The target is the energy transducer TonB from Thalassomonas, a member of a family that powers transport across the bacterial outer membrane. The site combines a largely polar, loop-rich stretch near the start of the chain with a mostly hydrophobic patch formed by later helix and strand residues.

Target sequence: MKPHVLTFLGLLVLTGCNTTPTGHTELPLTEAELLTEKWQQLKRVEPLYPLESAKADKDGCVTLAYVITPDNLVEDIQVLEASNRYFAREAKKALSRWNWSQLKKGTIANPVKTRTRFEFCIEKQGEKQCDITALVNNKTCNGADVVPVVGKKTVTRTYPGK

The starting binder is a nanobody: QVQLVESGGGLVQAGGSLRLSCAASRRDYRIYAMAWFRQAPGKEREFVAKILVYIDAPTYGDSVKGRFTISRDKGKNTVYLQMDSLKPEDTAVYYCAALTRVSLSTEPEDMDYWGQGTQVTVSS

This is the structural model for those sequences.
């Protein structure tokens, strides 16, 4: 049995990868795709701050890789980096809830793989304020497309004042 | 209650340049994006330029690409619109707008705060 023949046949089988689950994950990463002008109608609602991390006064980050299709479906979501599973959970929820289905179809002709970095910072009244410009400089998670997420322990965005 | 104050408007000849400024009244208020729109008489408000202030990521309307540049002053809530190669069609009231949430939207309905506007007039 000759491993070179199997490798050669394997390459031919891999070129027909439309029969395998690895289709979109083989795409090259396009950095900061969503910051280009073709996506200007995308409304990127920030993730909720995870309660578990807010209670623990934890900051964190997540980088998600994903594929955008010509039909504006988001597929093959991968957690590349995450400070903890709670930040990853909320980042994935937010990504899936953006207004993808309301965008004009055909913005892209072929699937595009990109990544988005979420930077979470919890504010404590009278003790800590978050500087969103400084969050961009965090080195723990990678990605040029940054979504800052600021949580507040005494005021929430889902609980408007009277 | 972010107050936006535009400045730098005026009269300029075609082919000339003008620089608009927009300052936000509160330095500690979280502004995620600042934008410029314009409205000519009898027309709807048109998107001109936007910048995500925390990563310096600019976006431009099709009619101004290559001629206008949006930028910001680091450490301040101030943005600039450098307008080069001005045409009479650029005559309008220019409005500054701000987003206090993360959004890529360029729709006027989605902006959280507006300035009062500054007139730009481009003569032939």
């Amino acid at each position: 049995m000759k491993p070179h023949v199997l490798t050669f046949l394997g390459l031919l089988v891999l070129t027909g990868c439309n029969t395998t689950p690895t289709g979109h994950t083989e795409l090259p990463l396009t950095e900061a795709e969503l910051l280009t002008e073709k996506w200007q109608q995308l409304k990127r609602v920030e993730p909720l701050y995870p309660l578990e991390s807010a209670k623990a006064d934890k900051d964190g980050c997540v980088t998600l890789a994903y594929v955008i299709t010509p039909d504006n479906l988001v597929e093959d979501i991968q957690v590349l980096e995450a400070s903890n599973r709670y930040f990853a959970r909320e980042a994935k929820k937010a990504l899936s809830r953006w207004n993808w289905s309301q965008l004009k179809k055909g913005t892209i002709a072929n699937p595009v793989k990109t990544r988005t970095r979420f930077e979470f910072c919890i504010e404590k009244q009278g003790e800590k304020q978050c500087d969103i410009t400084a969050l961009v400089n965090n080195k723990t998670c990678n990605g040029a497309d940054v979504v800052p997420v600021v949580g507040k322990k005494t005021v929430t965005r889902t609980y408007p004042g009277k | 209650q972010v107050q936006l104050v535009e400045s730098g408007g005026g009269l300029v000849q075609a082919g000339g340049s003008l620089r608009l400024s927009c300052a936000a009244s509160r330095r500690d208020y979280r502004i995620y994006a600042m934008a410029w729109f314009r409205q000519a008489p009898g027309k709807e408000r048109e998107f001109v330029a936007k910048i995500l202030v925390y990563i310096d990521a600019p976006t431009y309307g099709d009619s101004v690409k290559g001629r206008f540049t949006i930028s910001r002053d680091k450490g301040k809530n101030t943005v600039y619109l450098q307008m080069d190669s001005l045409k009479p069609e650029d005559t309008a009231v220019y409005y500054c707008a701000a987003l206090t949430r993360v959004s890529l939207s360029t729709e006027p309905e989605d902006m959280d705060y507006w300035g009062q506007g500054t007139q730009v007039t481009v003569s032939s």

Numbering runs sequentially along each chain, without an antibody scheme. Every structure and binding effect here is a computational prediction, not a measurement.

## Variant 1: R30S

Binder Arg30 in CDR1 forms a salt bridge with target Glu123 and lies against Ile132 and Val150, close to the like-charged Lys152. According to the prediction, R30S binds far worse than the running best, here the starting design. No reliable pose emerges. Serine presumably lacks both the charge and the reach this spot needs.

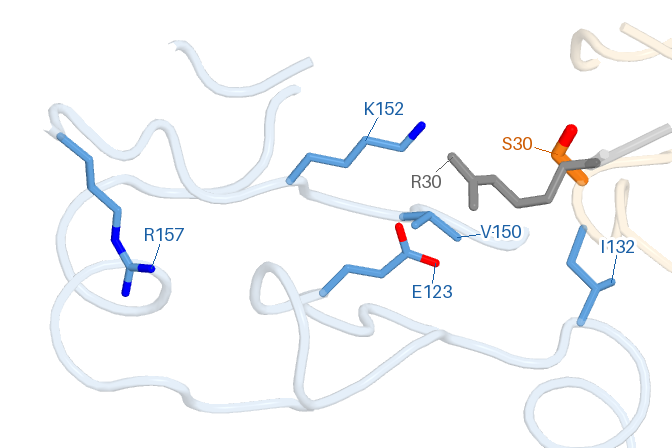
R30S near target Glu123, Ile132, Val150 and Lys152, with the old side chain gray, the new one orange and target residues blue. Only one of the repeated predictions is pictured each time, with dashes for its possible hydrogen bonds; only those that persist from model to model count as bonds in the text.

## Variant 2: L104T

Binder Leu104 in CDR3 nestles against target Leu34, Leu42 and Arg44 and pairs backbones with Leu42. L104T is likely about neutral for binding, so leucine stays. Threonine loses the packing but still hydrogen-bonds to the Leu42 backbone, while binder Val102 trades target Val147 for Glu46. A compact, uncharged replacement seems tolerable.

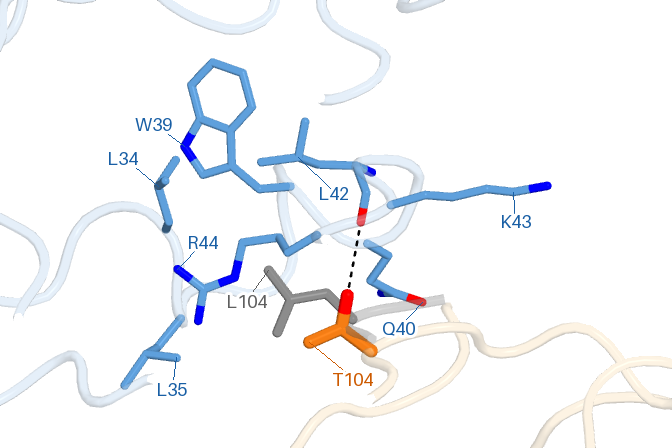
L104T with target Leu34, Leu42 and Arg44.

## Variant 3: S103H

Binder Ser103 in CDR3 only grazes target Lys43 and Arg44. Predicted engagement of the target strengthens with S103H, which becomes the running best. Histidine rests against both residues, probably because its ring reaches their long aliphatic stems where serine falls short.

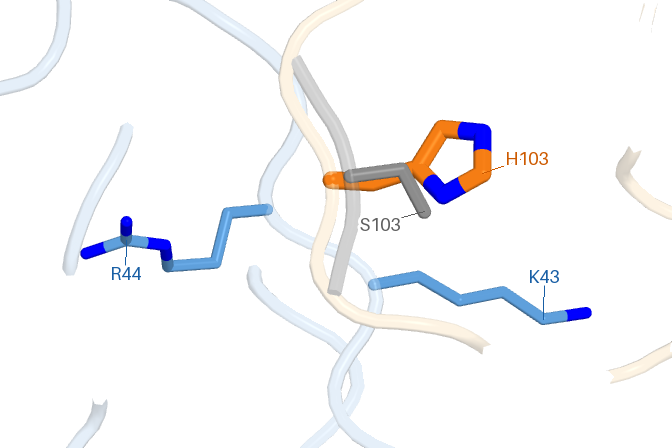
S103H beside target Lys43 and Arg44.

## Variant 4: T106V

Binder Thr106 in CDR3 pairs backbones with target Gln40, makes a further hydrogen bond to it and packs against it. Predicted affinity after T106V improves, and the substitution is carried forward alongside S103H.

Valine keeps the backbone pairing and packing, and binder framework residue Phe47 now meets Gln40 too. Valine is shaped like threonine but has a methyl in place of the hydroxyl, so nonpolar contact appears more useful here than the extra hydrogen bond.

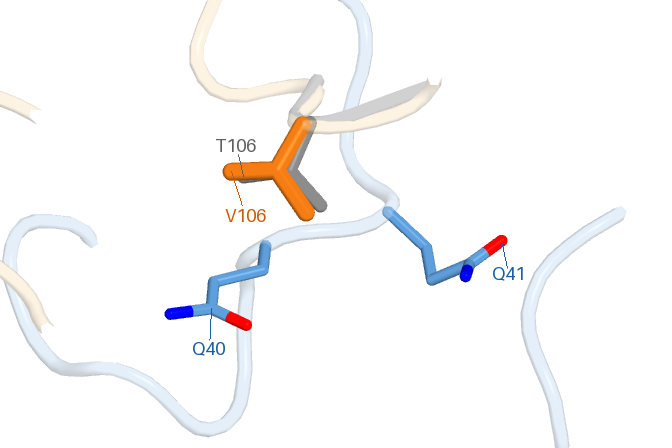
T106V beside target Gln40 and Gln41.

## Variant 5: H103N

In the running best, binder His103 leans on target Lys43. The H103N variant is predicted to bind about as well, and histidine is retained. Asparagine also contacts Lys43, although binder Ser105 loses its backbone bond to target Gln40. Reaching beyond serine may matter more than having a ring.

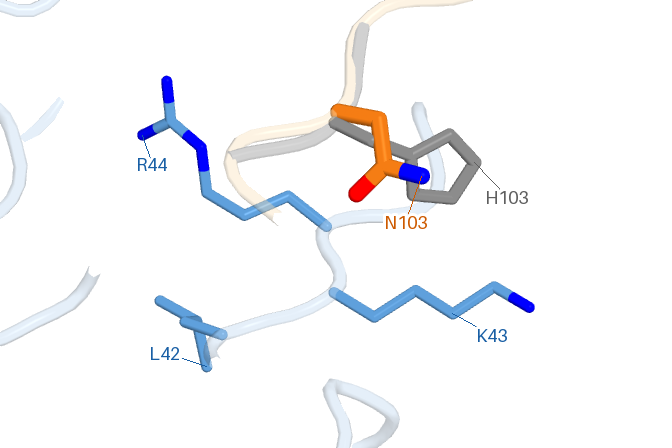
H103N with target Leu42, Lys43 and Arg44.

## Variant 6: Y54W

Binder Tyr54 in CDR2 sits among target Ile132, Val136, Val146 and Pro148 and hydrogen-bonds to the Val146 backbone. Y54W is likely detrimental to binding and is not kept.

Tryptophan preserves those contacts, but in CDR3, Leu104 loses its hold on target Leu42 and Ser105 its backbone bond to Gln40. The larger ring may shift the nanobody enough to loosen the other half of the interface.

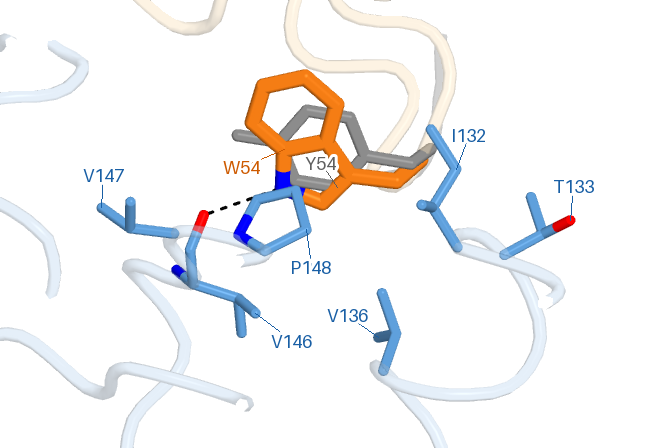
Y54W among target Ile132, Val136, Val146 and Pro148.

## Variant 7: D110E

Binder Asp110 in CDR3 forms a salt bridge with target Lys43. Modelled engagement is essentially unchanged by D110E, so aspartate stays. Glutamate keeps the bridge and adds packing on Lys43, while binder Ser105 loses its backbone bond to target Gln40. The flexible lysine can apparently pair with either acid.

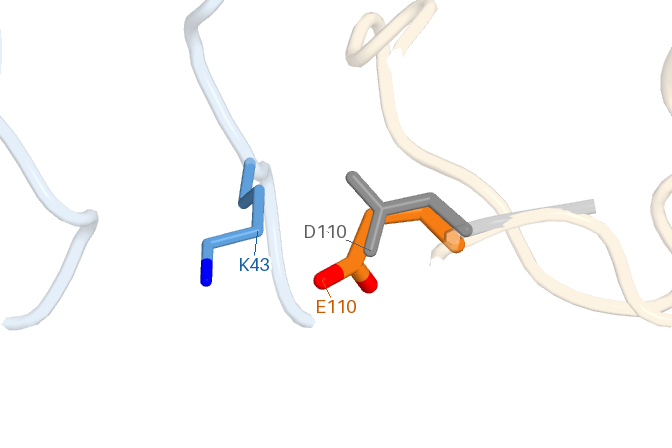
D110E opposite target Lys43.

## Variant 8: L104E

Binder Leu104 still occupies its place between target Leu34, Leu42 and Arg44. Expected affinity after L104E drops sharply, and the substitution is discarded. The complex has no dependable pose. Even with Arg44 nearby, putting a carboxylate against the target's leucines probably costs too much desolvation.

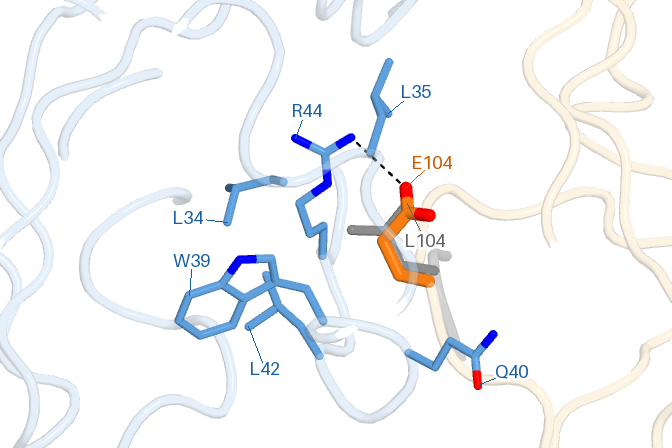
L104E near target Leu34, Leu42 and Arg44.

## Variant 9: L104M

The same binder leucine, with its packing on target Leu34, Leu42 and Arg44, now becomes methionine. The prediction has L104M binding far worse than the running best, so Leu104 stays.

Methionine keeps the backbone bond to Leu42 and the contact with Arg44, but touches Leu35 instead of Leu34 and Leu42. Since threonine is tolerated in the starting design, hydrophobicity alone is a poor guide. The spot may prefer short, branched side chains to longer ones like methionine and glutamate.

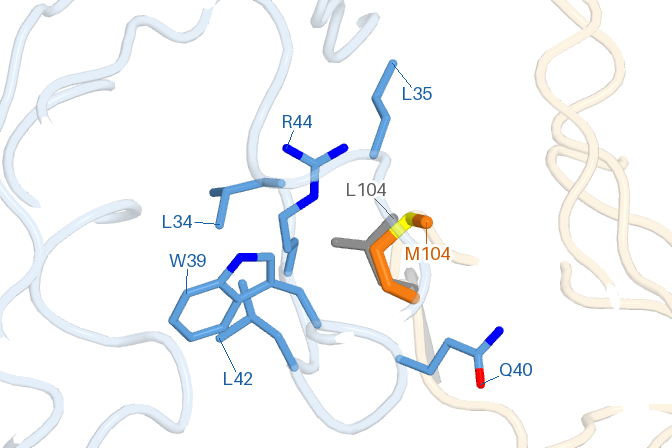
L104M with target Leu34, Leu35, Leu42 and Arg44.

## Variant 10: R30S

This substitution is now made on the design carrying S103H+T106V. Here binder Arg30 bonds to the target Cys130 backbone, besides contacting Glu123, Ile132 and Val150. R30S is likely very damaging to binding, and arginine is retained.

Serine merely brushes Ile132. Binder Tyr29 picks up target Asp131, while binder Phe47 leaves Gln40. The CDR3 gains evidently cannot cover for the arginine's salt bridge, hydrogen bond and packing.

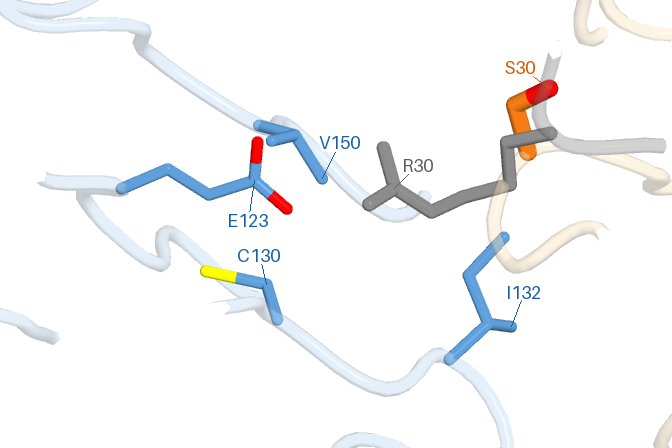
R30S near target Glu123, Cys130, Ile132 and Val150.

## Variant 11: S105K

Binder Ser105 in CDR3 makes backbone hydrogen bonds with target Gln40 and Leu42. Computed engagement weakens with S105K, which is dropped. Lysine finds no stable contact, binder Leu104 stops packing on Leu42, and binder Asp110 loses its salt bridge to Lys43. A long, positive side chain plausibly disrupts the close approach of the two backbones.

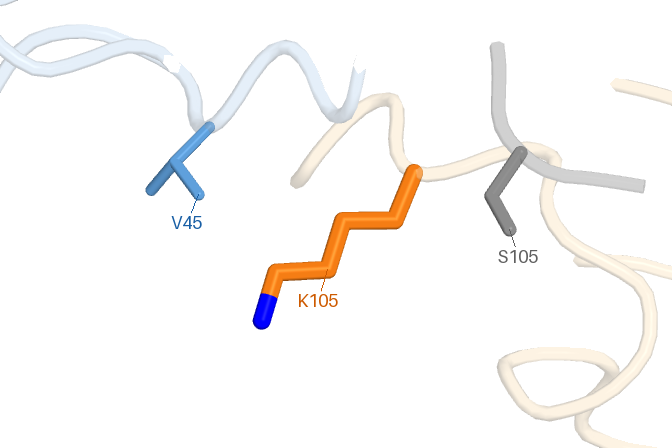
S105K near target Val45, with the old binder laid onto the new pose.

## Variant 12: R101L

Binder Arg101 in CDR3 makes only glancing contact with target Glu46. Predicted affinity after R101L is greatly reduced, so the running best stands. Leucine touches Glu46 just as faintly, and the contacts do not explain the loss. A hydrophobic side chain here might alter how the loop folds.

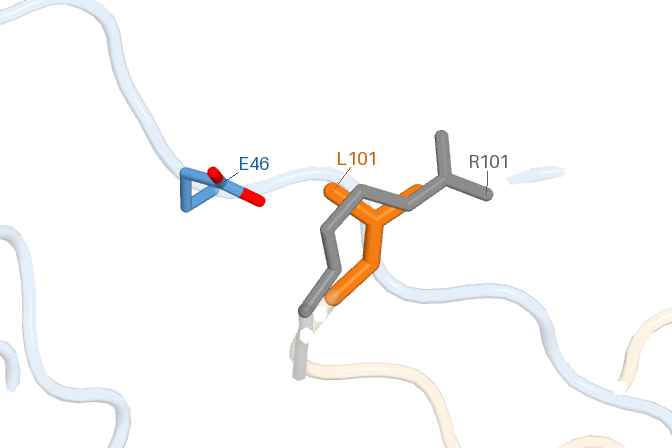
R101L near target Glu46.

## Variant 13: Y32F

Binder Tyr32 in CDR1 rests on target Ile132 and Pro148. According to the prediction, Y32F binds worse than the running best, and tyrosine stays. Phenylalanine packs against the same residues. The hydroxyl therefore seems to contribute, though the contacts do not show how.

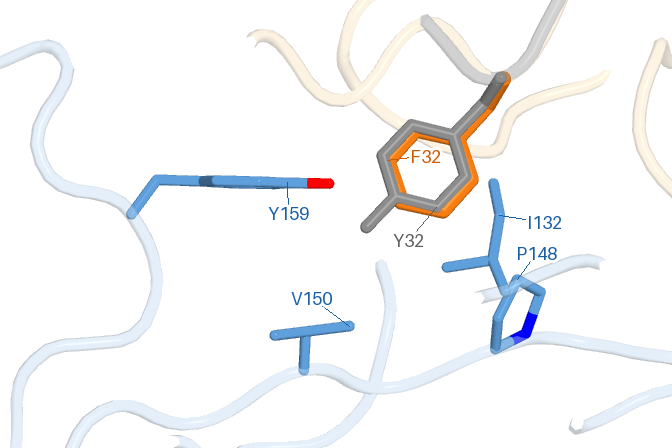
Y32F with target Ile132, Pro148 and Val150.

## Variant 14: S105Q

Binder Ser105, whose backbone pairs with target Gln40 and Leu42, now becomes glutamine. S105Q is likely strongly detrimental to binding and is set aside. The bond to Gln40 survives, but the one to Leu42 does not. Neutral glutamine and charged lysine both fare badly, which points to size as the shared problem.

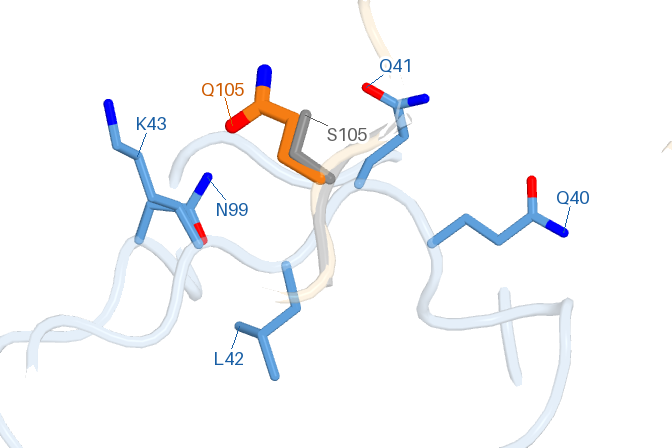
S105Q beside target Gln40, Leu42 and Lys43.

## Variant 15: R101H

Binder Arg101, at the fringe of target Glu46, is replaced with histidine. Predicted engagement stays about level with R101H, and the running best is unchanged. Histidine likewise only skims Glu46. Since it is mostly uncharged, arginine's positive charge appears dispensable.

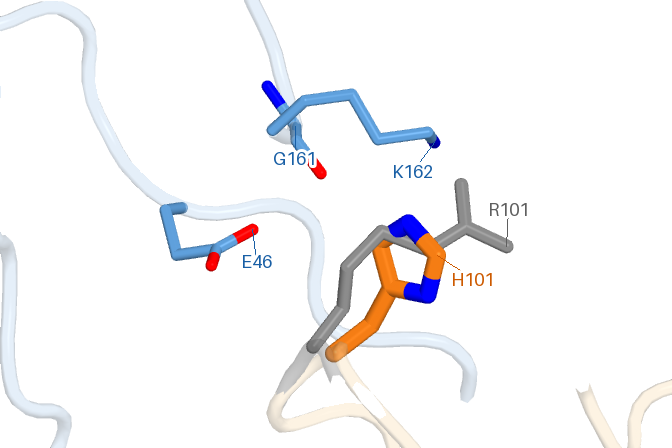
R101H near target Glu46, Gly161 and Lys162.

## Variant 16: R101S

Serine now replaces binder Arg101, which scarcely reaches target Glu46. Expected affinity after R101S improves, making this the running best.

Serine has no lasting target contact itself. However, binder Val102 gains packing on target Val147 and His103 pairs backbones with Arg44, while Ser105 gives up its bond to Gln40. The effect is probably indirect: polar residues are tolerated here, unlike leucine, and a small one may let CDR3 settle more closely.

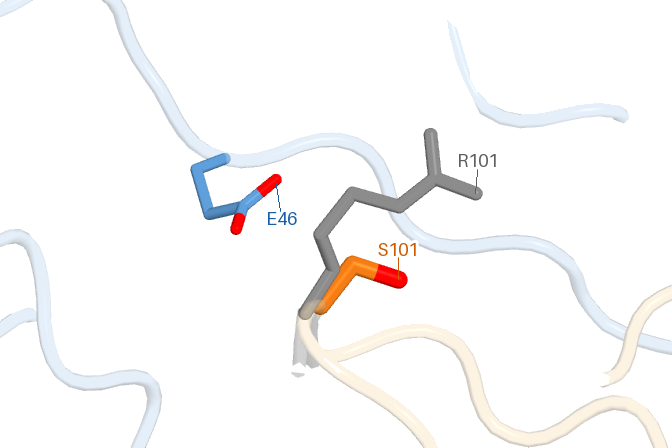
R101S near target Glu46.

## Variant 17: V106H

Binder Val106 packs against target Gln40 and pairs backbones with it. The V106H variant is predicted to bind worse than the running best, so valine stays.

Histidine still touches and hydrogen-bonds to Gln40, but the backbone pairing disappears, as does the bond from the binder Tyr60 backbone to Gln40. New packing of binder Glu107 on target Gln41 does not compensate. The beta-branched shape shared by valine and threonine likely suits this extended backbone better.

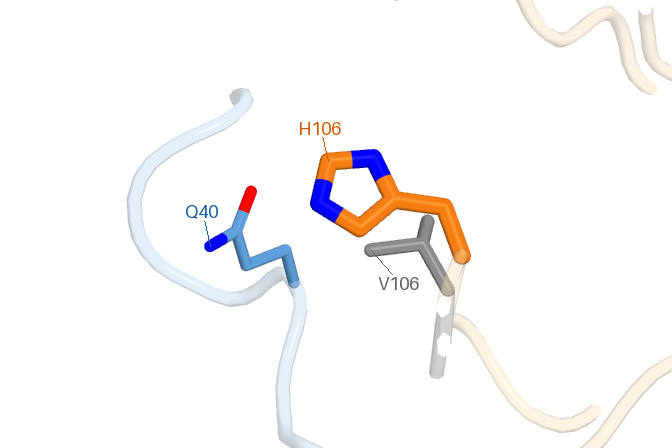
V106H beside target Gln40.

## What the predictions favor

The best design carries R101S+S103H+T106V. It is predicted to bind far better than the start, with a confidently modelled interface.

Final sequence: QVQLVESGGGLVQAGGSLRLSCAASRRDYRIYAMAWFRQAPGKEREFVAKILVYIDAPTYGDSVKGRFTISRDKGKNTVYLQMDSLKPEDTAVYYCAALTSVHLSVEPEDMDYWGQGTQVTVSS

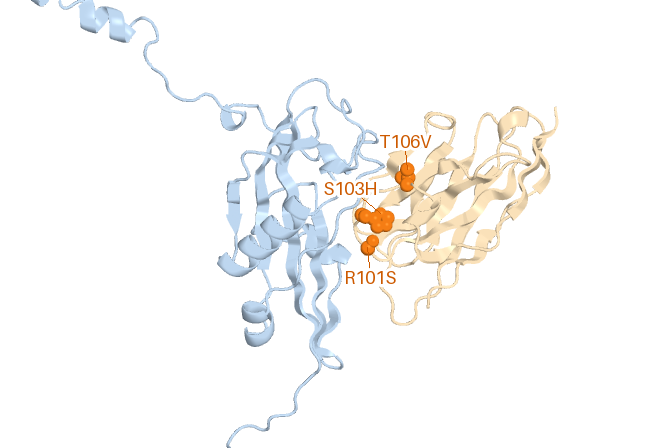
The final complex, with the target pale blue, the binder pale orange and side chains that differ from the start as orange spheres.

Around the target's hydrophobic patch, the predictions favor binder Arg30, which pairs with Glu123 while covering Ile132 and Val150. They also favor tyrosines at binder positions 32 and 54, both against target Ile132 and Pro148. Avoid serine at 30, phenylalanine at 32 and tryptophan at 54.

Along target Gln40 to Arg44, they favor a CDR3 that pairs backbone to backbone. That means small, polar serine at binder position 101, histidine or asparagine at 103, a compact branched residue such as leucine at 104, serine at 105 and valine at 106. Either acid at 110 can meet target Lys43. Binder Thr59, Tyr60 and Lys65 also hold target Glu37, though no variant tests them. Avoid leucine at 101, glutamate or methionine at 104, long side chains at 105 and histidine at 106.